Target, small ribosomal subunit protein bS6 from Methylibium petroleiphilum: MRHYEIVLLIHPDQSEQVPAMLERYKGLVTAAGGKVHRVEDWGRRQLAYLINKLAKAHYLCLNIECSKETLLELETGFKFNDAVLRHLTVVKSKAETAPSIMMKAVEREESRKAPQPQEAAA

Starting antibody Fv: VH: EVQLVESGGGLVQPGGSLRLSCAASGFEDDDFTRHWVRQAPGKGLEWVASIATGIPMVSYADSVKGRFTISADTSKNTAYLQMNSLRAEDTAVYYCARLMGLYYTGDDDELDPYWGQGTLVTVSS VL: DIQMTQSPSSLSASVGDRVTITCRASQSFKMDQAWYQQKPGKAPKLLIYSGSSLYSGVPSRFSGSRSGTDFTLTISSLQPEDFATYYCQQYELFEGTFGQGTKVEIK

Co-folded model of the target and the binder:
């Protein structure tokens, strides 16, 4: 069992599917004896550059504890799901349970509307 | 195995611009993270900017927001730092790096840090 | 904004001494931390990652530990080649903030 952080980019037109997708992925982890330590929904965000001519994506961040086999099953599902544009997996040394710096920035943006040209345009 | 080489440093007047490049060789990753870290003469390390190409996100230190832009060309394994509106306090050696534990993909044996040699940027009248 | 406060800013010690450098994170939500060694005119080298894991090829006299938001680098028996400046770093996905450094001088 190892700790992983997975950032998922979901097609912006599929945002209503996110709750169902999250339940499926969490279920896959827990059914295999793993744990889900943190789930963050960063919402639809401007991409730093275009992906498939899209300017936005719905960002999710999952912090899980699972076997390599479970991770490979998840990643295979990401690759064959057209709603998943990209993913990135990082090995972590510990369970991440506190809000990320990104989640704090998202929360601040929701309470305050301000342009984010460096984070959106670069 | 992996080598990062910075280029584009030099002497520039305040208010000027420079573009730094960070070319990677020996890399096999389709997507990457890169960081720019600077060190003013006789001073400590200061993180400047980061890019994660796979999810594409960028982040900047407060000291450079609005003036610097990090970018990448993944087909060339090259990251860039566009520095505009340069100030005397931007004078430093600029390192390009892949830092341990900030970002990687795949197996444990793919998580090695690498630093380039640095390129000097001097901002003076 | 996470701040890393490193102490002491400099120290002098003799070969064979035990040296301890501390670094405090301003907030507890960053869990991963690294230590770097930098010699004059060279790029930094990684010593410790994930708070306490020794990087490959680093001598075992180096160790890292954590107590809450305090992170410690220990050199158990200082050697002449350990003259350098040491930096702590907090890191997560998109950022890597450094402490201000500790210069270790050998008497």
């Amino acid at each position: 069992m190892r700790h992983y952080e997975i950032v998922l980019l979901i097609h912006p037109d599929q945002s209503e599917q996110v709750p169902a997708m999250l339940e499926r992925y969490k279920g896959l982890v827990t059914a295999a004896g793993g744990k889900v330590h943190r789930v963050e929904d960063w919402g639809r965000r401007q991409l730093a550059y275009l992906i498939n001519k899209l300017a936005k994506a719905h960002y999710l961040c999952l912090n899980i504890e699972c076997s390599k086999e479970t991770l490979l099953e998840l990643e295979t599902g990401f690759k064959f799901n057209d709603a998943v544009l990209r993913h990135l997996t990082v090995v972590k040394s510990k369970a991440e349970t506190a809000p990320s710096i990104m989640m704090k920035a998202v929360e601040r943006e929701e309470s305050r509307k301000a342009p984010q040209p460096q984070e959106a345009a670069a | 195995e992996v080598q990062l080489v910075e280029s584009g440093g030099g002497l520039v007047q305040p208010g000027g611009s420079l573009r730094l490049s960070c070319a990677a060789s020996g890399f096999e990753d389709d997507d990457f993270t890169r960081h720019w870290v600077r060190q003013a003469p006789g001073k400590g390390l200061e993180w400047v900017a980061s890019i994660a190409t796979g999810i594409p996100m960028v982040s900047y230190a407060d000291s450079v927001k609005g003036r610097f832009t990090i970018s990448a060309d993944t087909s060339k394994n090259t990251a860039y730092l566009q520095m505009n509106s340069l100030r005397a306090e931007d004078t430093a050696v600029y390192y390009c790096a892949r830092l341990m534990g900030l970002y990687y993909t795949g197996d444990d044996d793919e998580l090695d840090p690498y630093w380039g040699q640095g390129t000097l940027v001097t901002v003076s009248s | 904004d996470i701040q890393m406060t490193q102490s002491p800013s400099s120290l002098s010690a003799s070969v064979g001494d035990r040296v301890t450098i501390t670094c405090r994170a301003s907030q507890s939500f960053k869990m991963d931390q690294a230590w770097y060694q930098q010699k004059p005119g060279k790029a930094p080298k990684l010593l410790i990652y994930s708070g306490s894991s020794l990087y490959s090829g680093v001598p075992s006299r180096f160790s890292g530990s954590r107590s809450g938001t305090d992170f410690t680098l220990t050199i158990s028996s200082l050697q002449p080649e350990d003259f350098a400046t040491y930096y702590c770093q907090q890191y997560e996905l998109f950022e890597g903030t450094f402490g201000q450094g500790t210069k270790v001088e050998i008497k």

The site combines hydrophobic strand residues (Val7, Leu9, Leu88), a loop around Tyr49, and a charge-rich stretch from Lys92 to Lys104. Antibody residues are marked HC (heavy chain) or LC (light chain), and unmarked residues belong to the target. Numbering is sequential along each chain. All structures and outcomes here are computed predictions, untested by experiment.

The first mutant changes HC proline 56 to alanine, in CDR-H2, and is a better predicted binder. Alanine keeps proline's packing against Leu47, Tyr49 and Ile51 and its backbone hydrogen bond with Ala48, but loses one to Tyr59. The pose shifts, perhaps because removing the ring frees the backbone. This mutant becomes the reference, the best design so far, on which new mutants are built and judged.

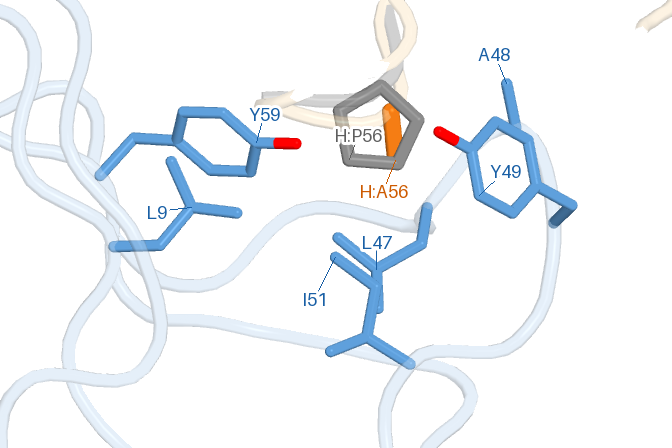
HC proline 56 to alanine near Leu47, Ala48 and Tyr49, with the old side chain gray, the new one orange and target residues blue. Only one of the repeated predictions is pictured each time, with dashes for its possible hydrogen bonds; the text counts only contacts that most of the models share.

With HC leucine 102 to phenylalanine and LC glutamate 92 to lysine, the modelled interface deteriorates sharply. The leucine grazed Val90 and the glutamate lay against Ile101. The mutant cannot be placed reliably, so added bulk and reversed charge are only suspects.

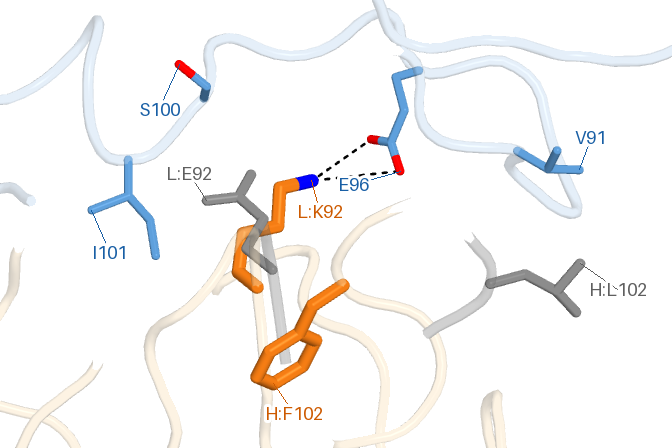
HC leucine 102 to phenylalanine and LC glutamate 92 to lysine, with Val91, Glu96 and Ile101.

Changing HC isoleucine 55 to threonine and LC phenylalanine 94 to leucine gives a far poorer predicted binder, again without a trustworthy pose. The isoleucine covered Val7, Leu9 and Leu88, while the phenylalanine only brushed Trp42. A smaller, polar side chain plausibly suits that greasy patch badly, though neither replacement is tested alone.

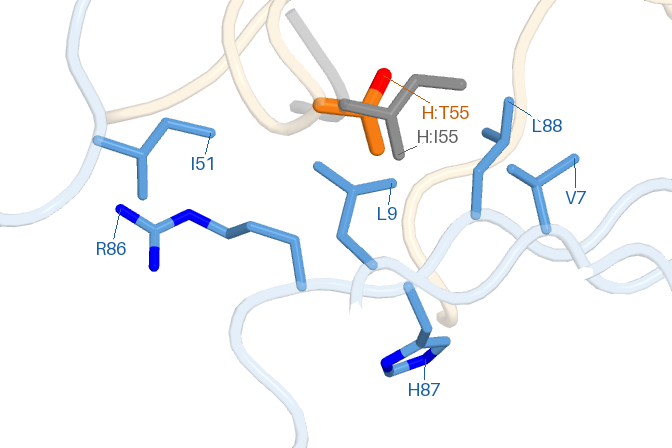
HC isoleucine 55 to threonine, beside Val7, Leu9 and Leu88.

HC threonine 53 to alanine plus LC glutamate 92 to aspartate leaves the prediction about level. Alanine retains the hydrogen bond to Tyr49, which uses the antibody's backbone, and the shorter aspartate only just reaches Ile101. Neither replacement is kept.

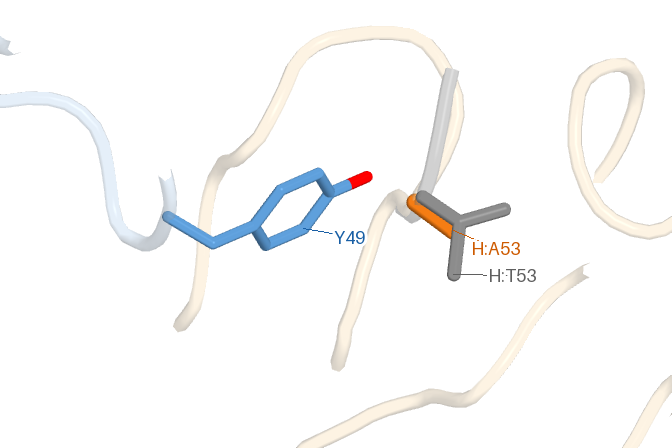
HC threonine 53 to alanine, next to Tyr49.

LC phenylalanine 94 to tryptophan is expected to make little difference. The larger ring turns a glancing contact with Trp42 into full packing, and LC Leu93 joins it, but HC Met57 leaves that residue. These changes may offset each other, and the reference stands.

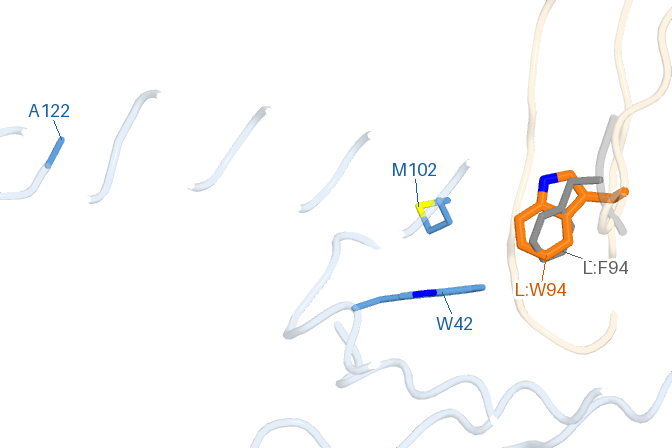
LC phenylalanine 94 to tryptophan, with Trp42 and Met102.

LC lysine 30 to asparagine, in CDR-L1, is expected to help. Lysine hardly met Glu96, whereas asparagine rests on Ala98 and hydrogen bonds to the backbone of Ala98 and Pro99. A short, neutral amide seems to suit this loop's exposed main chain, and the replacement is carried forward.

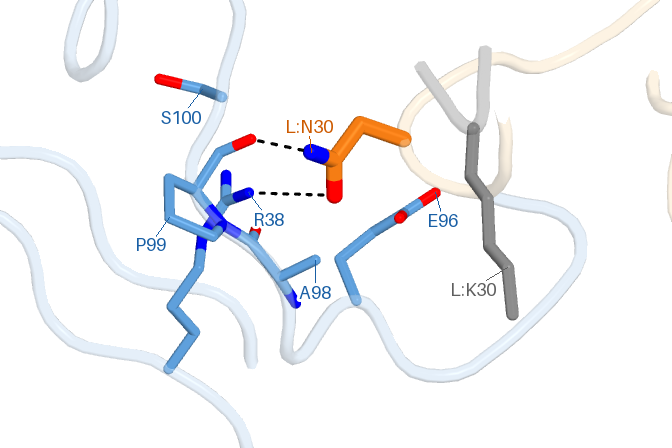
LC lysine 30 to asparagine, near Glu96, Ala98 and Pro99.

After HC aspartate 31 to asparagine, the modelled interface is neither better nor worse. Aspartate had no consistent partner, and asparagine merely skims Leu88. Elsewhere, HC Asp109 gains a salt bridge to Arg2 while LC Asn30 lets go of Ala98. The aspartate stays.

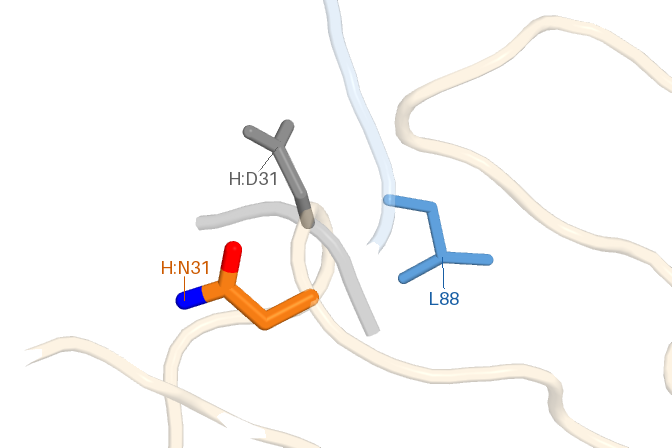
HC aspartate 31 to asparagine, beside Leu88.

LC phenylalanine 29 to isoleucine yields a comparable predicted binder and is set aside. The backbone hydrogen bond to Lys94 disappears, and isoleucine finds no lasting contact, although packing appears elsewhere on Leu88 and Met102. The aromatic ring seems dispensable.

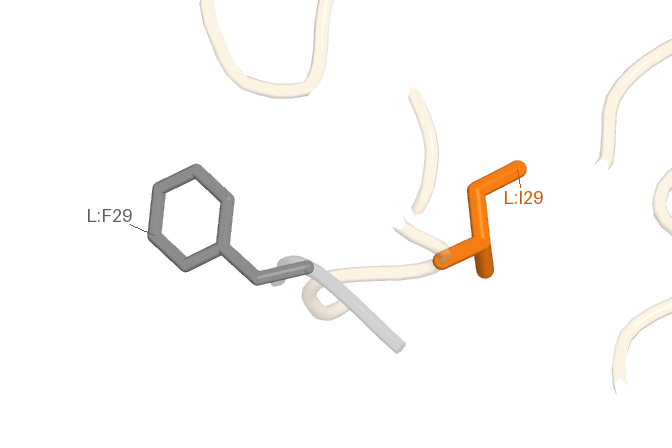
LC phenylalanine 29 to isoleucine, with the old binder laid onto the new pose and no target residue close enough to draw.

The next mutant combines HC glycine 54 to histidine with LC methionine 31 to asparagine, and the modelled interface improves. Both old residues made only marginal contact. In a shifted pose, histidine lies against Leu88 and hydrogen bonds through its backbone to Arg86, while asparagine meets Lys94. Either could be responsible, and both enter the reference.

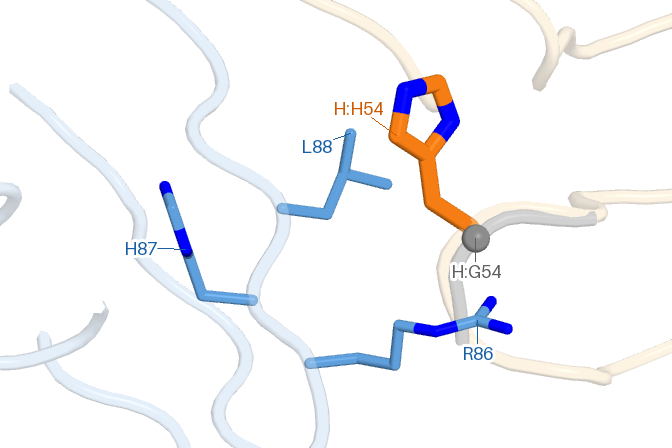
HC glycine 54 to histidine, with Arg86, His87 and Leu88.

LC leucine 93 to glutamine has little predicted effect. Leucine sat against Trp42, Ile101 and Met102. Glutamine holds on to Trp42 and hydrogen bonds to Glu5, Ser100 and the Met102 backbone. Those bonds may only repay the cost of taking an amide out of water, and leucine remains.

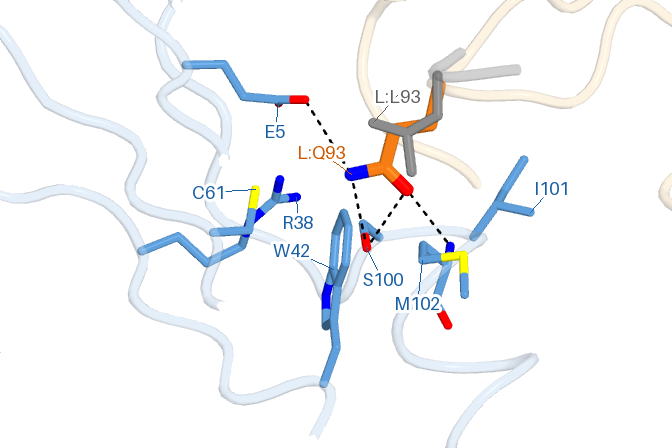
LC leucine 93 to glutamine, among Glu5, Trp42, Ser100 and Met102.

In CDR-H3, HC glycine 101 to leucine with HC tyrosine 104 to isoleucine makes a better predicted binder, and both are retained. The contacts do not explain why: leucine loses glycine's faint touch on Val90, and isoleucine grazes Thr89 where tyrosine also grazed Leu88. Elsewhere, LC Phe94 settles on Leu88 and HC Ala56 leaves Ile51.

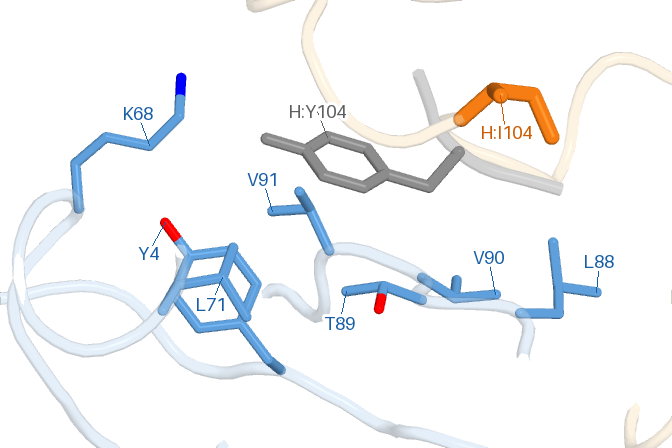
HC tyrosine 104 to isoleucine, near Leu88, Thr89 and Val90.

LC glutamate 92 to aspartate together with LC phenylalanine 94 to alanine is expected to hurt. Glutamate lay along Ser100 and Ile101 and hydrogen bonded to the Ile101 backbone, whereas aspartate only brushes Lys92 and Ile101. Alanine gives up the ring's contact with Leu88. Lost reach at either position could explain the result.

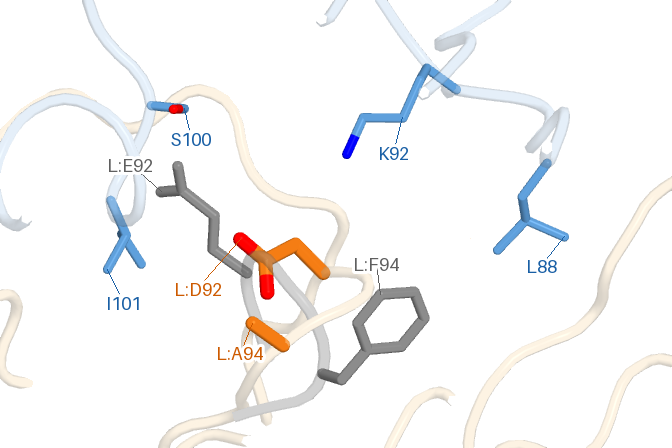
LC glutamate 92 to aspartate and LC phenylalanine 94 to alanine, with Leu88, Ser100 and Ile101.

HC isoleucine 55 to alanine with LC aspartate 32 to valine produces a much poorer predicted binder. Alanine keeps Leu88 and the backbone hydrogen bond to Tyr59 but no longer reaches Val7 or Leu9. Valine cannot form aspartate's salt bridge with Lys92. Hydrophobic cover and a charge pair go together, so their costs cannot be separated.

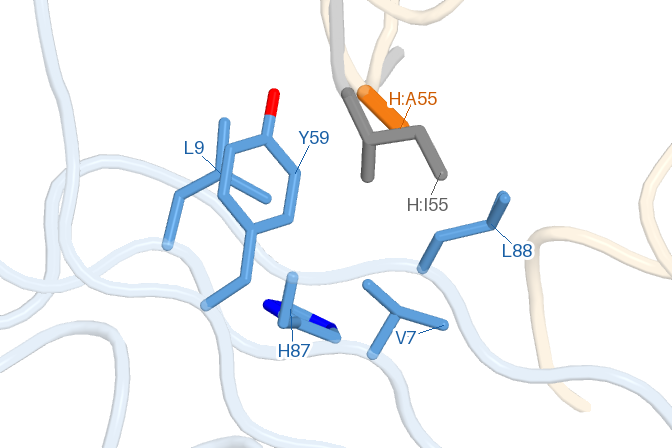
HC isoleucine 55 to alanine, with Val7, Leu9, Tyr59 and Leu88.

With HC aspartate 31 to serine and LC aspartate 32 to tyrosine, the modelled interface deteriorates badly. In the current reference, these aspartates form salt bridges with Arg86 and Lys92, respectively. Serine has no stable partner, while tyrosine lies against Lys92 and hydrogen bonds to it. Neutral groups apparently fail to make up for one or both charge pairs.

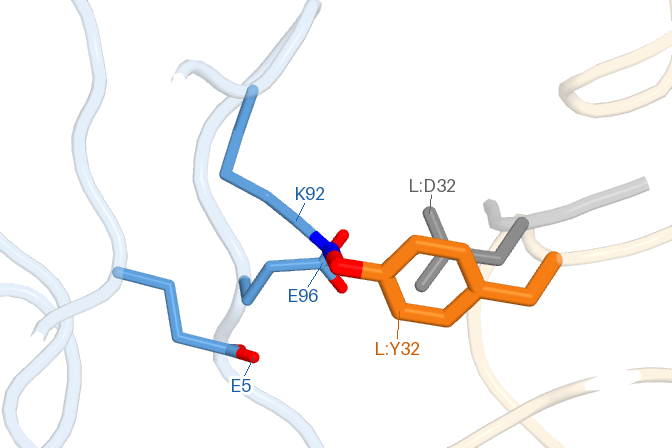
LC aspartate 32 to tyrosine, near Glu5, Lys92 and Glu96.

HC isoleucine 55 to lysine plus LC leucine 93 to asparagine is expected to hurt greatly. Lysine still meets Val7 and Leu88, but loses Leu9 and brings a charge to a nonpolar patch. Asparagine abandons Trp42 and Met102 and scarcely reaches Ile101. Losses at both hydrophobic patches may contribute.

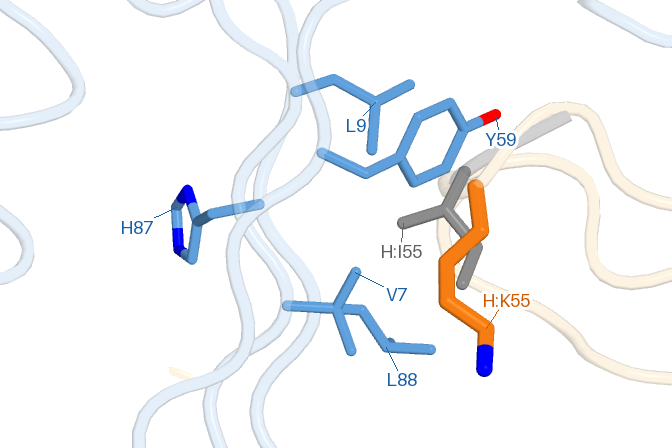
HC isoleucine 55 to lysine, beside Val7, Leu9 and Leu88.

HC histidine 54 to alanine with HC threonine 105 to serine gives a similar predicted binder, leaving the reference unchanged. Alanine preserves histidine's contacts with Arg86 and Leu88, which suggests the ring is unnecessary. However, serine adds a hydrogen bond to Glu75 where threonine had no regular contact, and that could mask a loss.

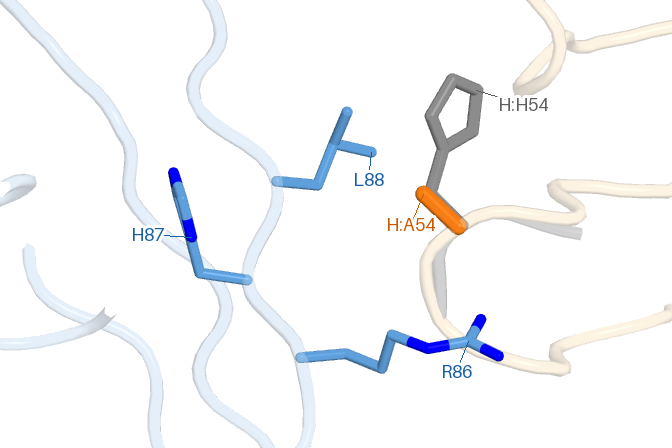
HC histidine 54 to alanine, with Arg86, His87 and Leu88.

The best design overall is a far better predicted binder than the start, with a confidently modelled interface. Its new residues are HC His54, HC Ala56, HC Leu101, HC Ile104, LC Asn30 and LC Asn31.

Its sequence: VH: EVQLVESGGGLVQPGGSLRLSCAASGFEDDDFTRHWVRQAPGKGLEWVASIATHIAMVSYADSVKGRFTISADTSKNTAYLQMNSLRAEDTAVYYCARLMLLYITGDDDELDPYWGQGTLVTVSS VL: DIQMTQSPSSLSASVGDRVTITCRASQSFNNDQAWYQQKPGKAPKLLIYSGSSLYSGVPSRFSGSRSGTDFTLTISSLQPEDFATYYCQQYELFEGTFGQGTKVEIK

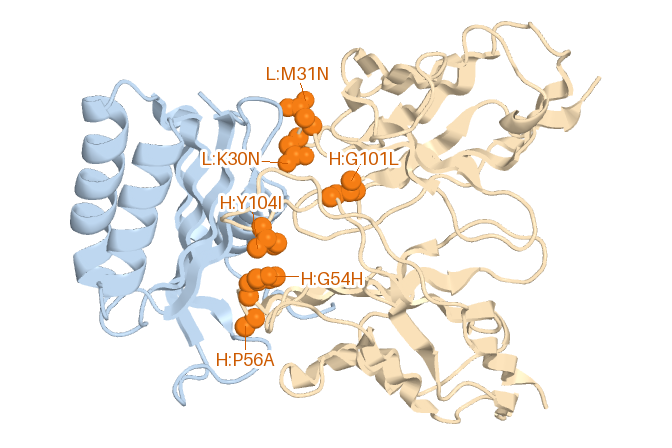
The whole final complex, with the target pale blue, the binder pale orange and side chains that differ from the start as orange spheres.

Against this target, the predictions favor a branched hydrophobic side chain at HC 55 covering Val7, Leu9 and Leu88, and alanine over proline at HC 56, where the backbone pairs with Ala48. They favor short amides at LC 30 and probably LC 31, along the loop around Glu96. Acidic residues meet the basic ones: HC Asp31 pairs with Arg86, LC Asp32 with Lys92, and HC Asp108, never varied, with Arg2 and Lys68. LC Glu92 reaches Ile101, and LC 93 accepts leucine or glutamine against Trp42.

The predictions disfavor designs that shrink HC 55 or make it polar or charged, remove the acid facing Lys92, or shorten LC 92 and LC 94 together. These warnings all come from paired replacements, so they apply most firmly to the combinations tried.